# Mutating a nanobody against a DUF1330 domain protein

The target was a DUF1330 domain-containing protein from Pseudomonadota.

Target sequence: MTAFYIGQHEIDDEAAFADYLKQTRPFIEKHGGRYLTKAGTHEMLEGPRPSRVVVVEFPSKRAIKDWYNDPGYRPLIAKRHAAARSVMIAVEGQ

Starting nanobody, numbered sequentially along the chain: QVQLQESGGGLVQAGGSLRLSCAASGSSFIVKSFGWYRQAPGKEREFVAAITYDGDAGYADSVKGRFTISRDNAKNTVYLQMNSLKPEDTAVYYCAVRLPGGRRRKYWGQGTQVTVSS

Structure prediction before any mutation:
């Protein structure tokens, strides 16, 4: 059953966050993630606007968790915390 | 409210070592992540290292292999062990913290000077 990772980021350090994204992409792809949304195109219907919204399709919610817990990805979590405040969500597809 | 107290800076010869400390205090809280940054005269502040509550550490390429970040969760204290120091490491080093949740920016210390002589 497919699942979706949804990332909402409020970026403090644009250069550091860009580097985080570049380094993170191979890990997302390793776990079967496919980017669904075009960066920078989000519009708010209500609520505060995050700097960045990312939606990635994965083969399962387990695959999202396997990516998040990948030992190679874990150090990038520290870099992301340094660069941004994030809300990161895993949700099942229909 | 969070107060950050850095210590351990100073003057050291190239090739030497220093250990920086930063204790976080204030109201009851859990520090989600600690970070170390540095700013040399006339330059922008740059990321050095960060560590999550679970101990996952990330480093800037320029310090990887020479610097080690660690934390003591019981003491709400972060450390930066700096080995094989170079004159290019000369800067004011700042610690910063993120707390769980909310919209709060990072909280910053006043900084500690590190000077590496050739």
């Amino acid at each position: 059953m497919t699942a979706f990772y949804i990332g909402q980021h409020e970026i403090d350090d644009e250069a550091a966050f860009a580097d985080y994204l570049k380094q993170t992409r191979p890990f997302i792809e390793k776990h079967g993630g496919r980017y669904l949304t075009k960066a920078g195109t989000h519009e708010m219907l209500e609520g505060p606007r995050p700097s960045r919204v990312v939606v990635v399709e994965f083969p399962s919610k387990r695959a999202i968790k396997d990516w998040y817990n990948d030992p190679g990805y874990r150090p990038l979590i520290a870099k992301r915390h340094a660069a941004a405040r994030s809300v990161m969500i895993a949700v099942e597809g229909q | 409210q969070v107060q950050l107290q850095e210590s351990g800076g100073g003057l050291v010869q190239a090739g030497g070592s220093l250990r920086l400390s930063c204790a976080a205090s204030g109201s009851s809280f859990i520090v989600k992540s600690f970070g170390w940054y540095r700013q040399a005269p006339g330059k922008e502040r740059e990321f050095v290292a960060a560590i999550t509550y679970d101990g996952d550490a990330g480093y800037a390429d320029s310090v990887k292999g020479r610097f080690t970040i660690s934390r003591d969760n019981a003491k709400n204290t972060v450390y930066l062990q700096m080995n094989s120091l170079k004159p290019e490491d000369t800067a004011v080093y700042y610690c910063a913290v993120r707390l769980p949740g909310g919209r709060r920016r990072k909280y910053w210390g006043q900084g500690t000077q590190v000077t590496v002589s050739s």

Every structure and outcome here came from computational prediction, and none was measured in an assay.

## 1. S33T

S33T strengthened predicted binding, and the variant became the parent for the next trial. In CDR1, S33 had lain against target H81 and hydrogen-bonded to it, and threonine did both as well. The contacts therefore did not explain the gain, although threonine's extra methyl group may have improved the fit or steadied the hydroxyl.

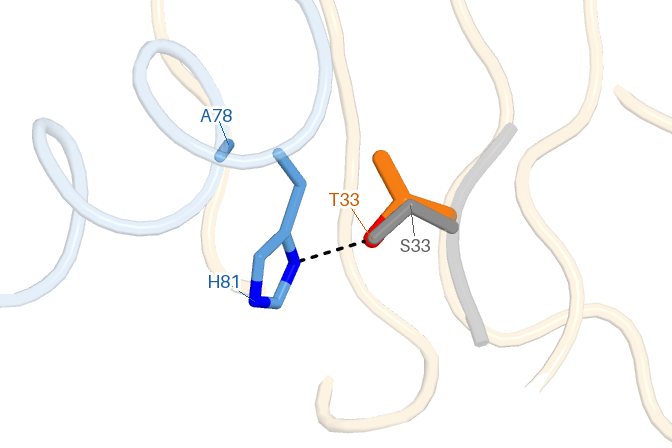
S33T beside target A78 and H81, with the old side chain in gray, the new one in orange and target residues in blue. Throughout, dashed lines are the polar contacts of just the one model drawn; some don't hold up in repeat predictions, and the text doesn't count them.

## 2. R98S/G102S

With R98S/G102S, both in CDR3, the design ranked far lower, so the parent stayed. R98 had formed a salt bridge with target D12 and hydrogen bonds to the backbone of target H81 and A84, despite lying near the positive R85. The much shorter serine only grazed H81. G102 had shared a backbone hydrogen bond with target S86, whereas S102 merely brushed R85. Losing the arginine's network seemed the likelier cause, but the mutations were not separated.

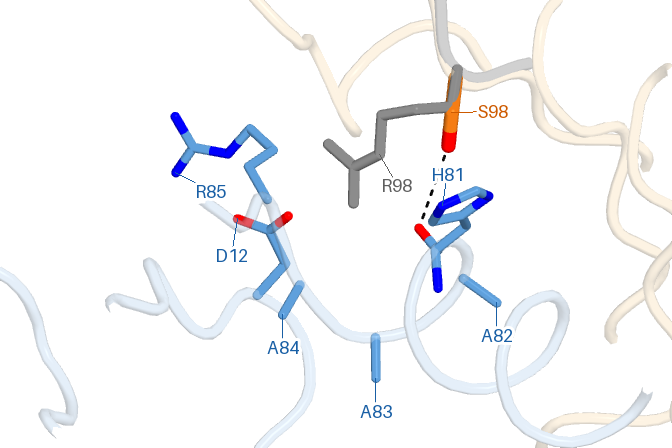
R98S with target D12, H81, A82, A83, A84 and R85.

## 3. K32L/T33A

The CDR1 pair K32L/T33A made the modelled interaction much weaker and was discarded. Both original residues had rested against target H81, with T33 also providing a hydrogen bond that an alanine side chain cannot make. The variant could not be placed reliably on the target, so there were no new contacts to read. Either mutation, or both, may have undermined the hold on the histidine.

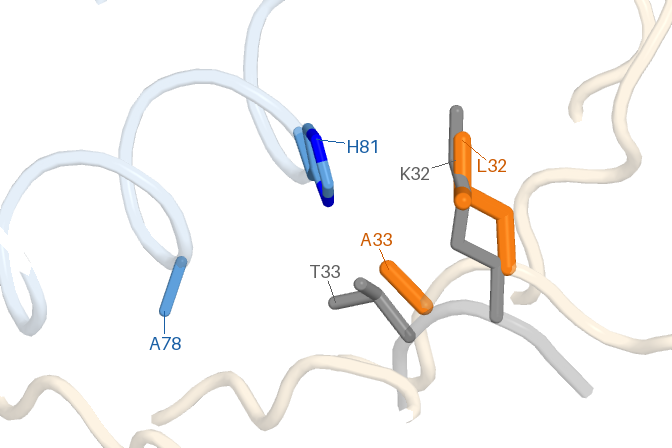
K32L/T33A near target A78 and H81.

## 4. G58D

G58D left predicted binding essentially unchanged and was not adopted. The CDR2 glycine had only skimmed P75, A78 and K79 on a target helix. Aspartate settled against P75 and K79 and formed a salt bridge with the lysine.

Elsewhere, framework Y37 gained close contact and a hydrogen bond with target D13, and framework F47 reached target A16, while G102 lost its backbone bond to target S86. The contacts looked richer overall, yet they brought no net benefit in this parent.

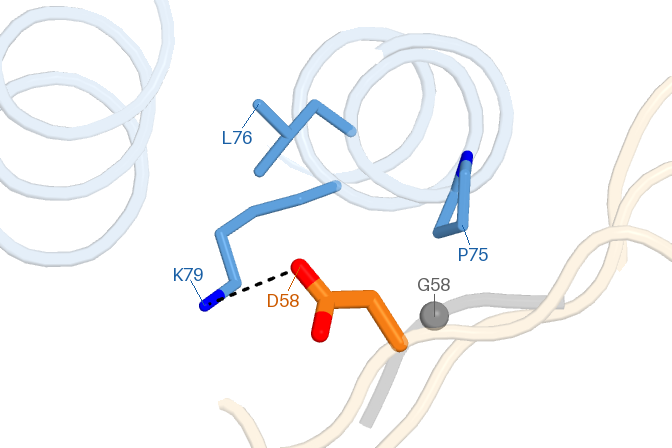
G58D with target P75, L76 and K79.

## 5. G102P/R104Q

G102P/R104Q ranked higher and became the new parent. In CDR3, P102 made no consistent contact with the target, giving up the glycine's backbone bond to S86. Meanwhile, where R104 had hardly met target R85, Q104 lay against it and hydrogen-bonded to the S86 backbone. R98 lost its bond to the backbone of target A84.

The link to this target strand had thus shifted to a different binder residue. A neutral glutamine plausibly suited the neighbourhood of R85 better than another positive charge, and proline may have stiffened the loop, but neither could be credited alone.

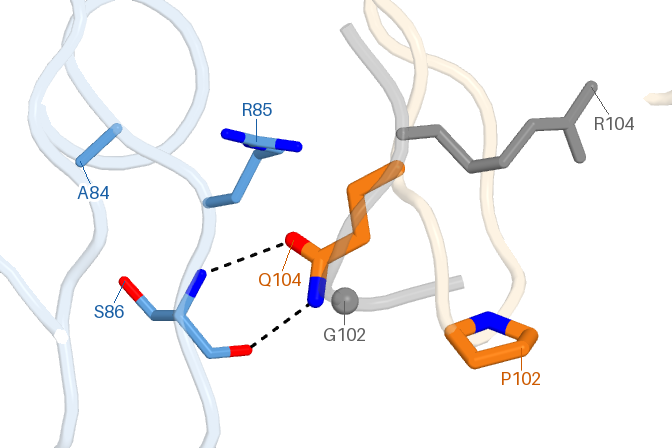
G102P/R104Q beside target A84, R85 and S86.

## 6. D56L/R98M

Predicted binding was far weaker with D56L/R98M, and the parent was kept. D56 in CDR2 had leaned on target R74 and paired with its charge, while R98 had bridged to target D12 and bonded to the H81 backbone. No trustworthy binding arrangement emerged for the variant. Leucine and methionine offer bulk but no charge, so the simultaneous removal of two salt bridges was a reasonable explanation.

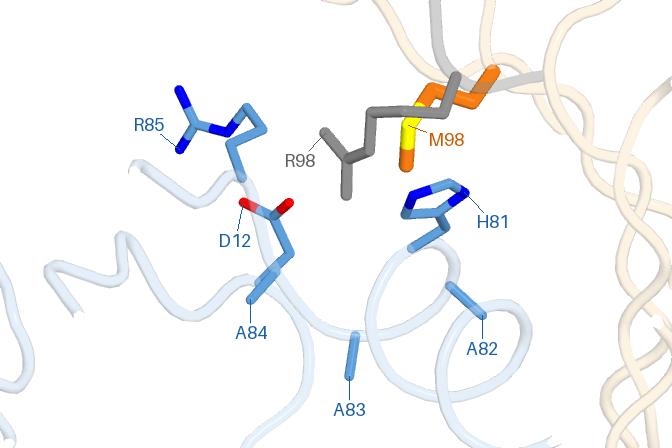
R98M with target D12, H81, A82, A83, A84 and R85.

## 7. T52E/R98E

T52E/R98E also ranked far below the parent and was dropped. T52 in CDR2 had fitted against the nonpolar I77 and A78 of the target helix, probably a poor setting for a larger, charged glutamate. At position 98, the mutation reversed the charge that had paired with target D12. Any attraction to nearby target R85 apparently could not rescue the pair. These were chemical inferences only, since the variant's position on the target was uncertain.

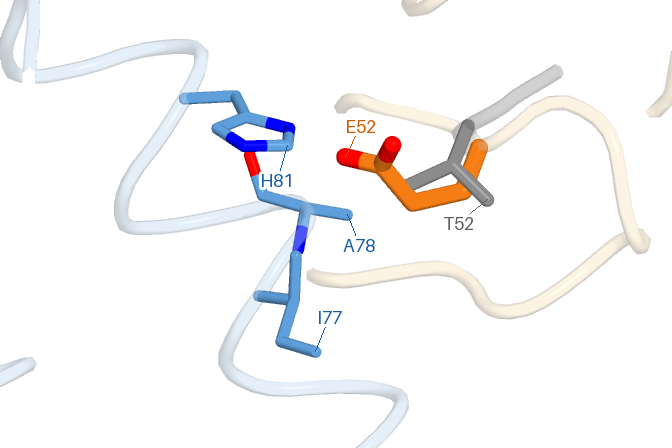
T52E near target I77, A78 and H81.

## 8. G58D/R105E

The modelled interaction grew stronger with G58D/R105E, and both mutations were carried forward. As in trial 4, D58 turned a glancing contact into a close fit against target P75 and K79, including a salt bridge to K79. F47 again picked up target A16.

Position 105 in CDR3 made no lasting target contact as either arginine or glutamate, so any effect there was presumably indirect, through overall charge or loop shape. G58D had been neutral in the earlier parent. The difference could have come from R105E, from the inherited G102P/R104Q, or from their combination.

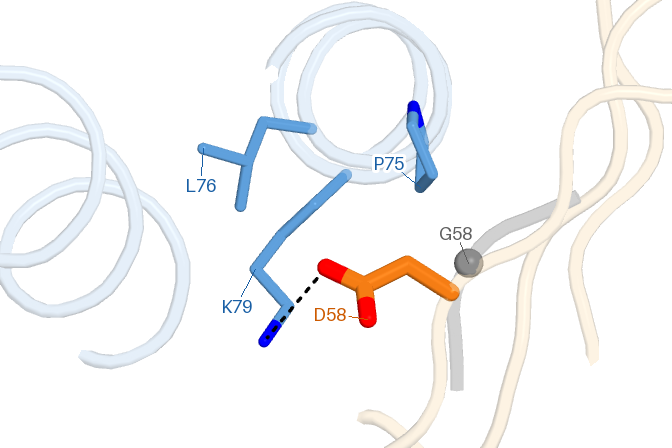
G58D with target P75, L76 and K79.

## 9. T33P

T33P alone sharply weakened predicted binding and was rejected. Proline lost both the hydrogen bond and the close fit that T33 had with target H81. The effects spread: K32 came away from H81, and F47 lost target A16 and K79, although binder F34 gained contact with target A82. Proline lacks a hydroxyl and constrains the backbone, so it probably both removed a direct interaction and altered how the nanobody sat on the helix.

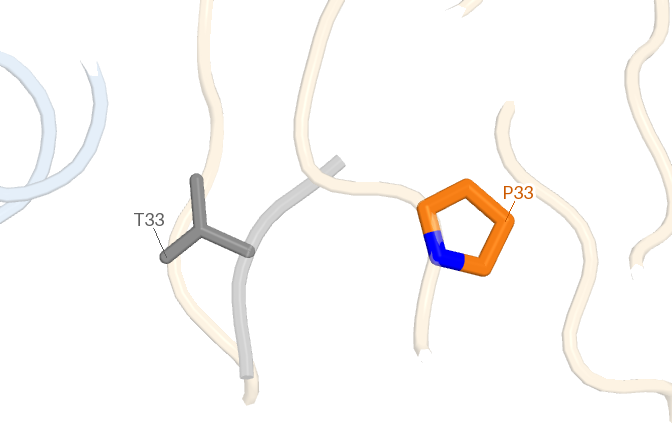
T33P, with the old binder laid onto the new pose and no target residue close enough to be drawn.

## 10. D58S/Y59W

The design ranked lower with D58S/Y59W in CDR2, leaving the parent in place. S58 still touched target K79 but gave up the salt bridge and the contact with P75. W59 kept the hydrogen bond to K79 that Y59 had made, which was understandable because it came from the binder's backbone. The visible losses were all at position 58, though a cost from the larger ring could not be excluded.

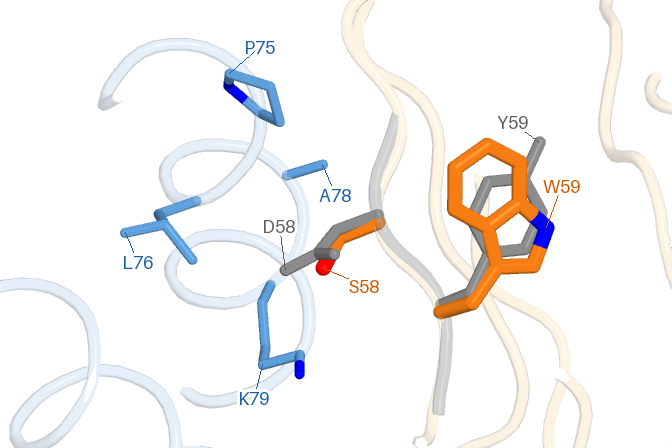
D58S/Y59W with target P75, L76, A78 and K79.

## 11. T33N/T52K

T33N/T52K produced a much weaker modelled interaction and was set aside. The two threonines had met neighbouring parts of the target helix, T33 at H81 and T52 at I77 and A78. The prediction gave no dependable placement for the variant. Asparagine can form hydrogen bonds, but with a different reach and geometry, and lysine brought a long, charged chain to a nonpolar patch not far from target R74. Either could have spoiled the fit.

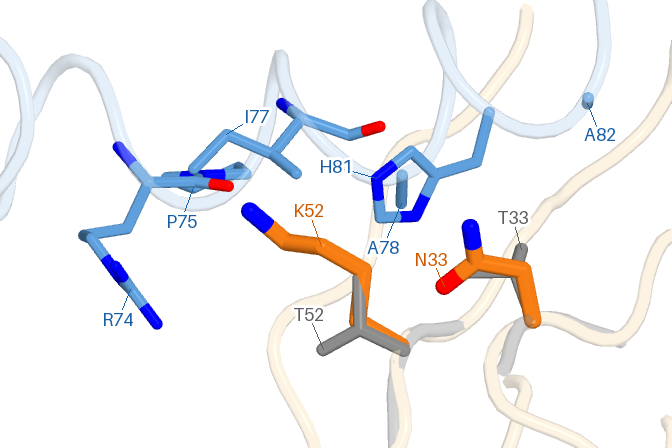
T33N/T52K, with the variant laid onto the earlier design's pose beside target R74, P75, I77, A78, H81 and A82.

## 12. T33S/D56G

Predicted binding fell steeply with T33S/D56G, and the parent stood. S33 preserved the hydrogen bond and contact with target H81. G56, however, lost both the salt bridge and the side-chain contact with target R74, and only skimmed P75 and A78. Binder D58 also ended up near the like-charged target D19.

Trial 1 had already shown serine to be less favorable than threonine at position 33. The greater size of this drop suggested an additional cost from losing D56.

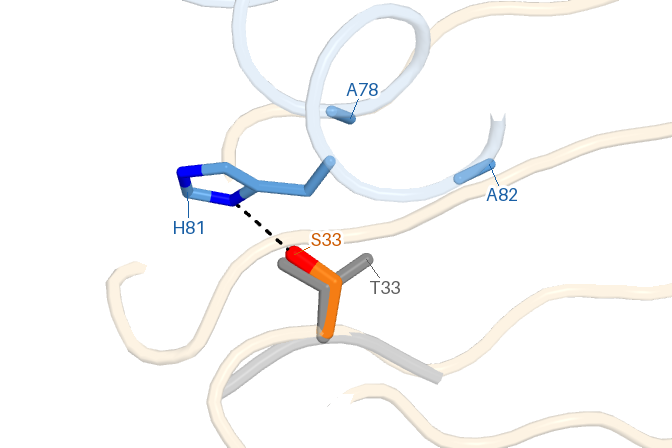
T33S with target A78, H81 and A82.

## 13. A57I/D58G

A57I/D58G ranked below the parent and was not retained. Isoleucine at CDR2 position 57 remained as peripheral to target P75 and A78 as alanine had been, while G58 surrendered the salt bridge to target K79. Three other interactions disappeared: F47 with target A16, T52 with target I77, and the salt bridge from binder D54 to target R74. CDR2 appeared to sit less snugly, though the cause could not be assigned to one mutation.

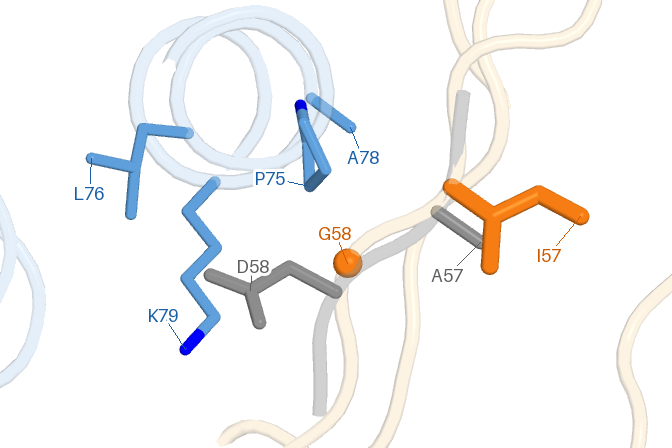
A57I/D58G with target P75, L76, A78 and K79.

## 14. R98I/K106E

The modelled interaction became far weaker with R98I/K106E, so the parent was unchanged. In the parent, both CDR3 residues formed salt bridges with target D12. They also hydrogen-bonded to the backbone near the end of the target helix, R98 at H81 and K106 at A82. The variant had no well-defined position on the target. Removing one positive charge and reversing the other probably left D12 without a partner and facing a repulsive glutamate.

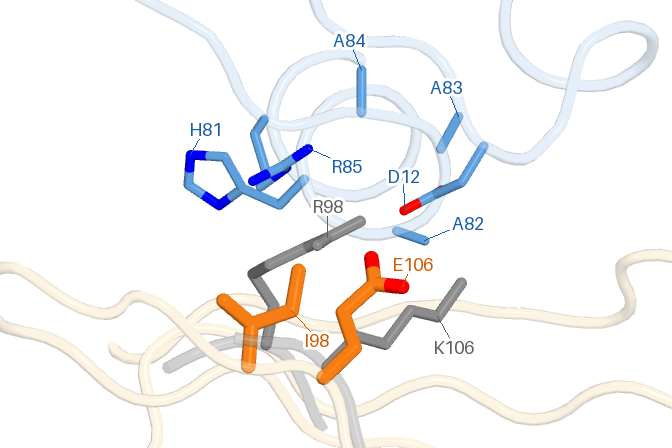
R98I/K106E, with the variant laid onto the earlier design's pose beside target D12, H81, A82, A83, A84 and R85.

## 15. D56Y/A57F

D56Y/A57F weakened predicted binding and was not taken forward. Y56 lay against target R74 and P75 but could not reproduce the aspartate's salt bridge. F57 stayed at the margin of P75 and A78 despite its size, and Y59 lost its backbone bond to target K79. The added aromatic surface apparently did not repay the lost polar interactions.

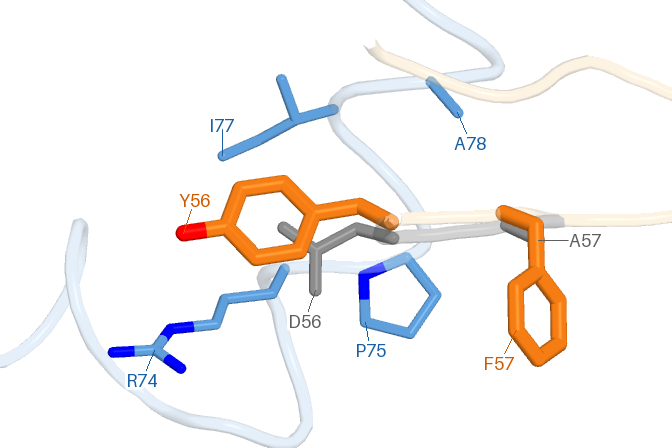
D56Y/A57F with target R74, P75, I77 and A78.

## 16. D58G

On its own, D58G ranked lower, and the aspartate was kept. Glycine lost the salt bridge to target K79 and the close fit against P75 and K79, leaving only faint contact with the helix. This isolated a real contribution to the prediction from D58 in this parent, consistent with trials 10 and 13, even though the same residue had added nothing in trial 4.

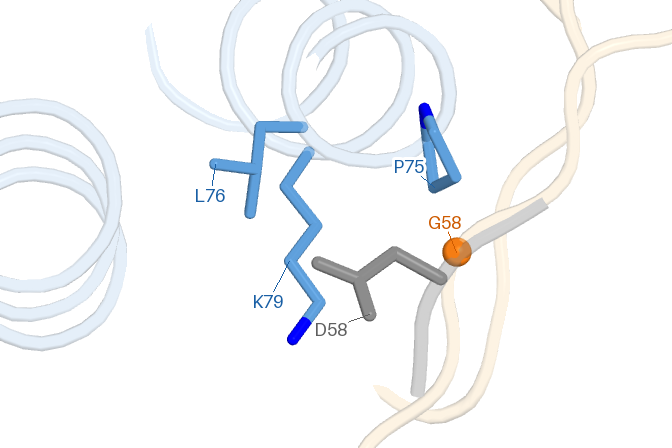
D58G with target P75, L76 and K79.

## What the predictions favor against this target

The best design was the one from trial 8, carrying S33T/G58D/G102P/R104Q/R105E. It ranked far above the starting nanobody, and its interface was predicted with confidence.

Final sequence: QVQLQESGGGLVQAGGSLRLSCAASGSSFIVKTFGWYRQAPGKEREFVAAITYDGDADYADSVKGRFTISRDNAKNTVYLQMNSLKPEDTAVYYCAVRLPGPRQEKYWGQGTQVTVSS

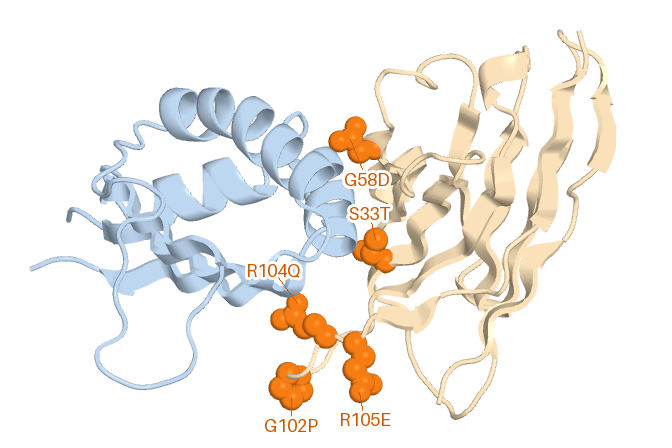
The whole final complex, with the target in pale blue, the binder in pale orange and side chains that differ from the start as orange spheres.

The predictions favored a binder that matched the chemistry along the target helix from R74 to A83. Acidic CDR2 residues met its positive charges, D54 and D56 at R74 and D58 at K79. Compact A50 and T52 covered the target's I77/A78 patch, while framework F47 lay against target A16, K79 and A82, and Y37 bonded to the A82 backbone. At target H81, a small hydroxyl-bearing residue at binder position 33 was preferred, threonine over serine, with K32 alongside.

In CDR3, the favored arrangement placed long, positive side chains at 98 and 106, reaching target D12 and the helix backbone, and a neutral, polar Q104 beside target R85 and S86. Most of these preferences were inferred from paired mutations or contacts alone, and only positions 33 and 58 were tested singly.

The predictions argued against proline at 33 and against removing the acid at 58 from the final design. Every variant that replaced R98 or D56, or put a long, charged residue at 52, also ranked lower, although each carried a second mutation. Larger hydrophobic residues at 57 found no useful new contact.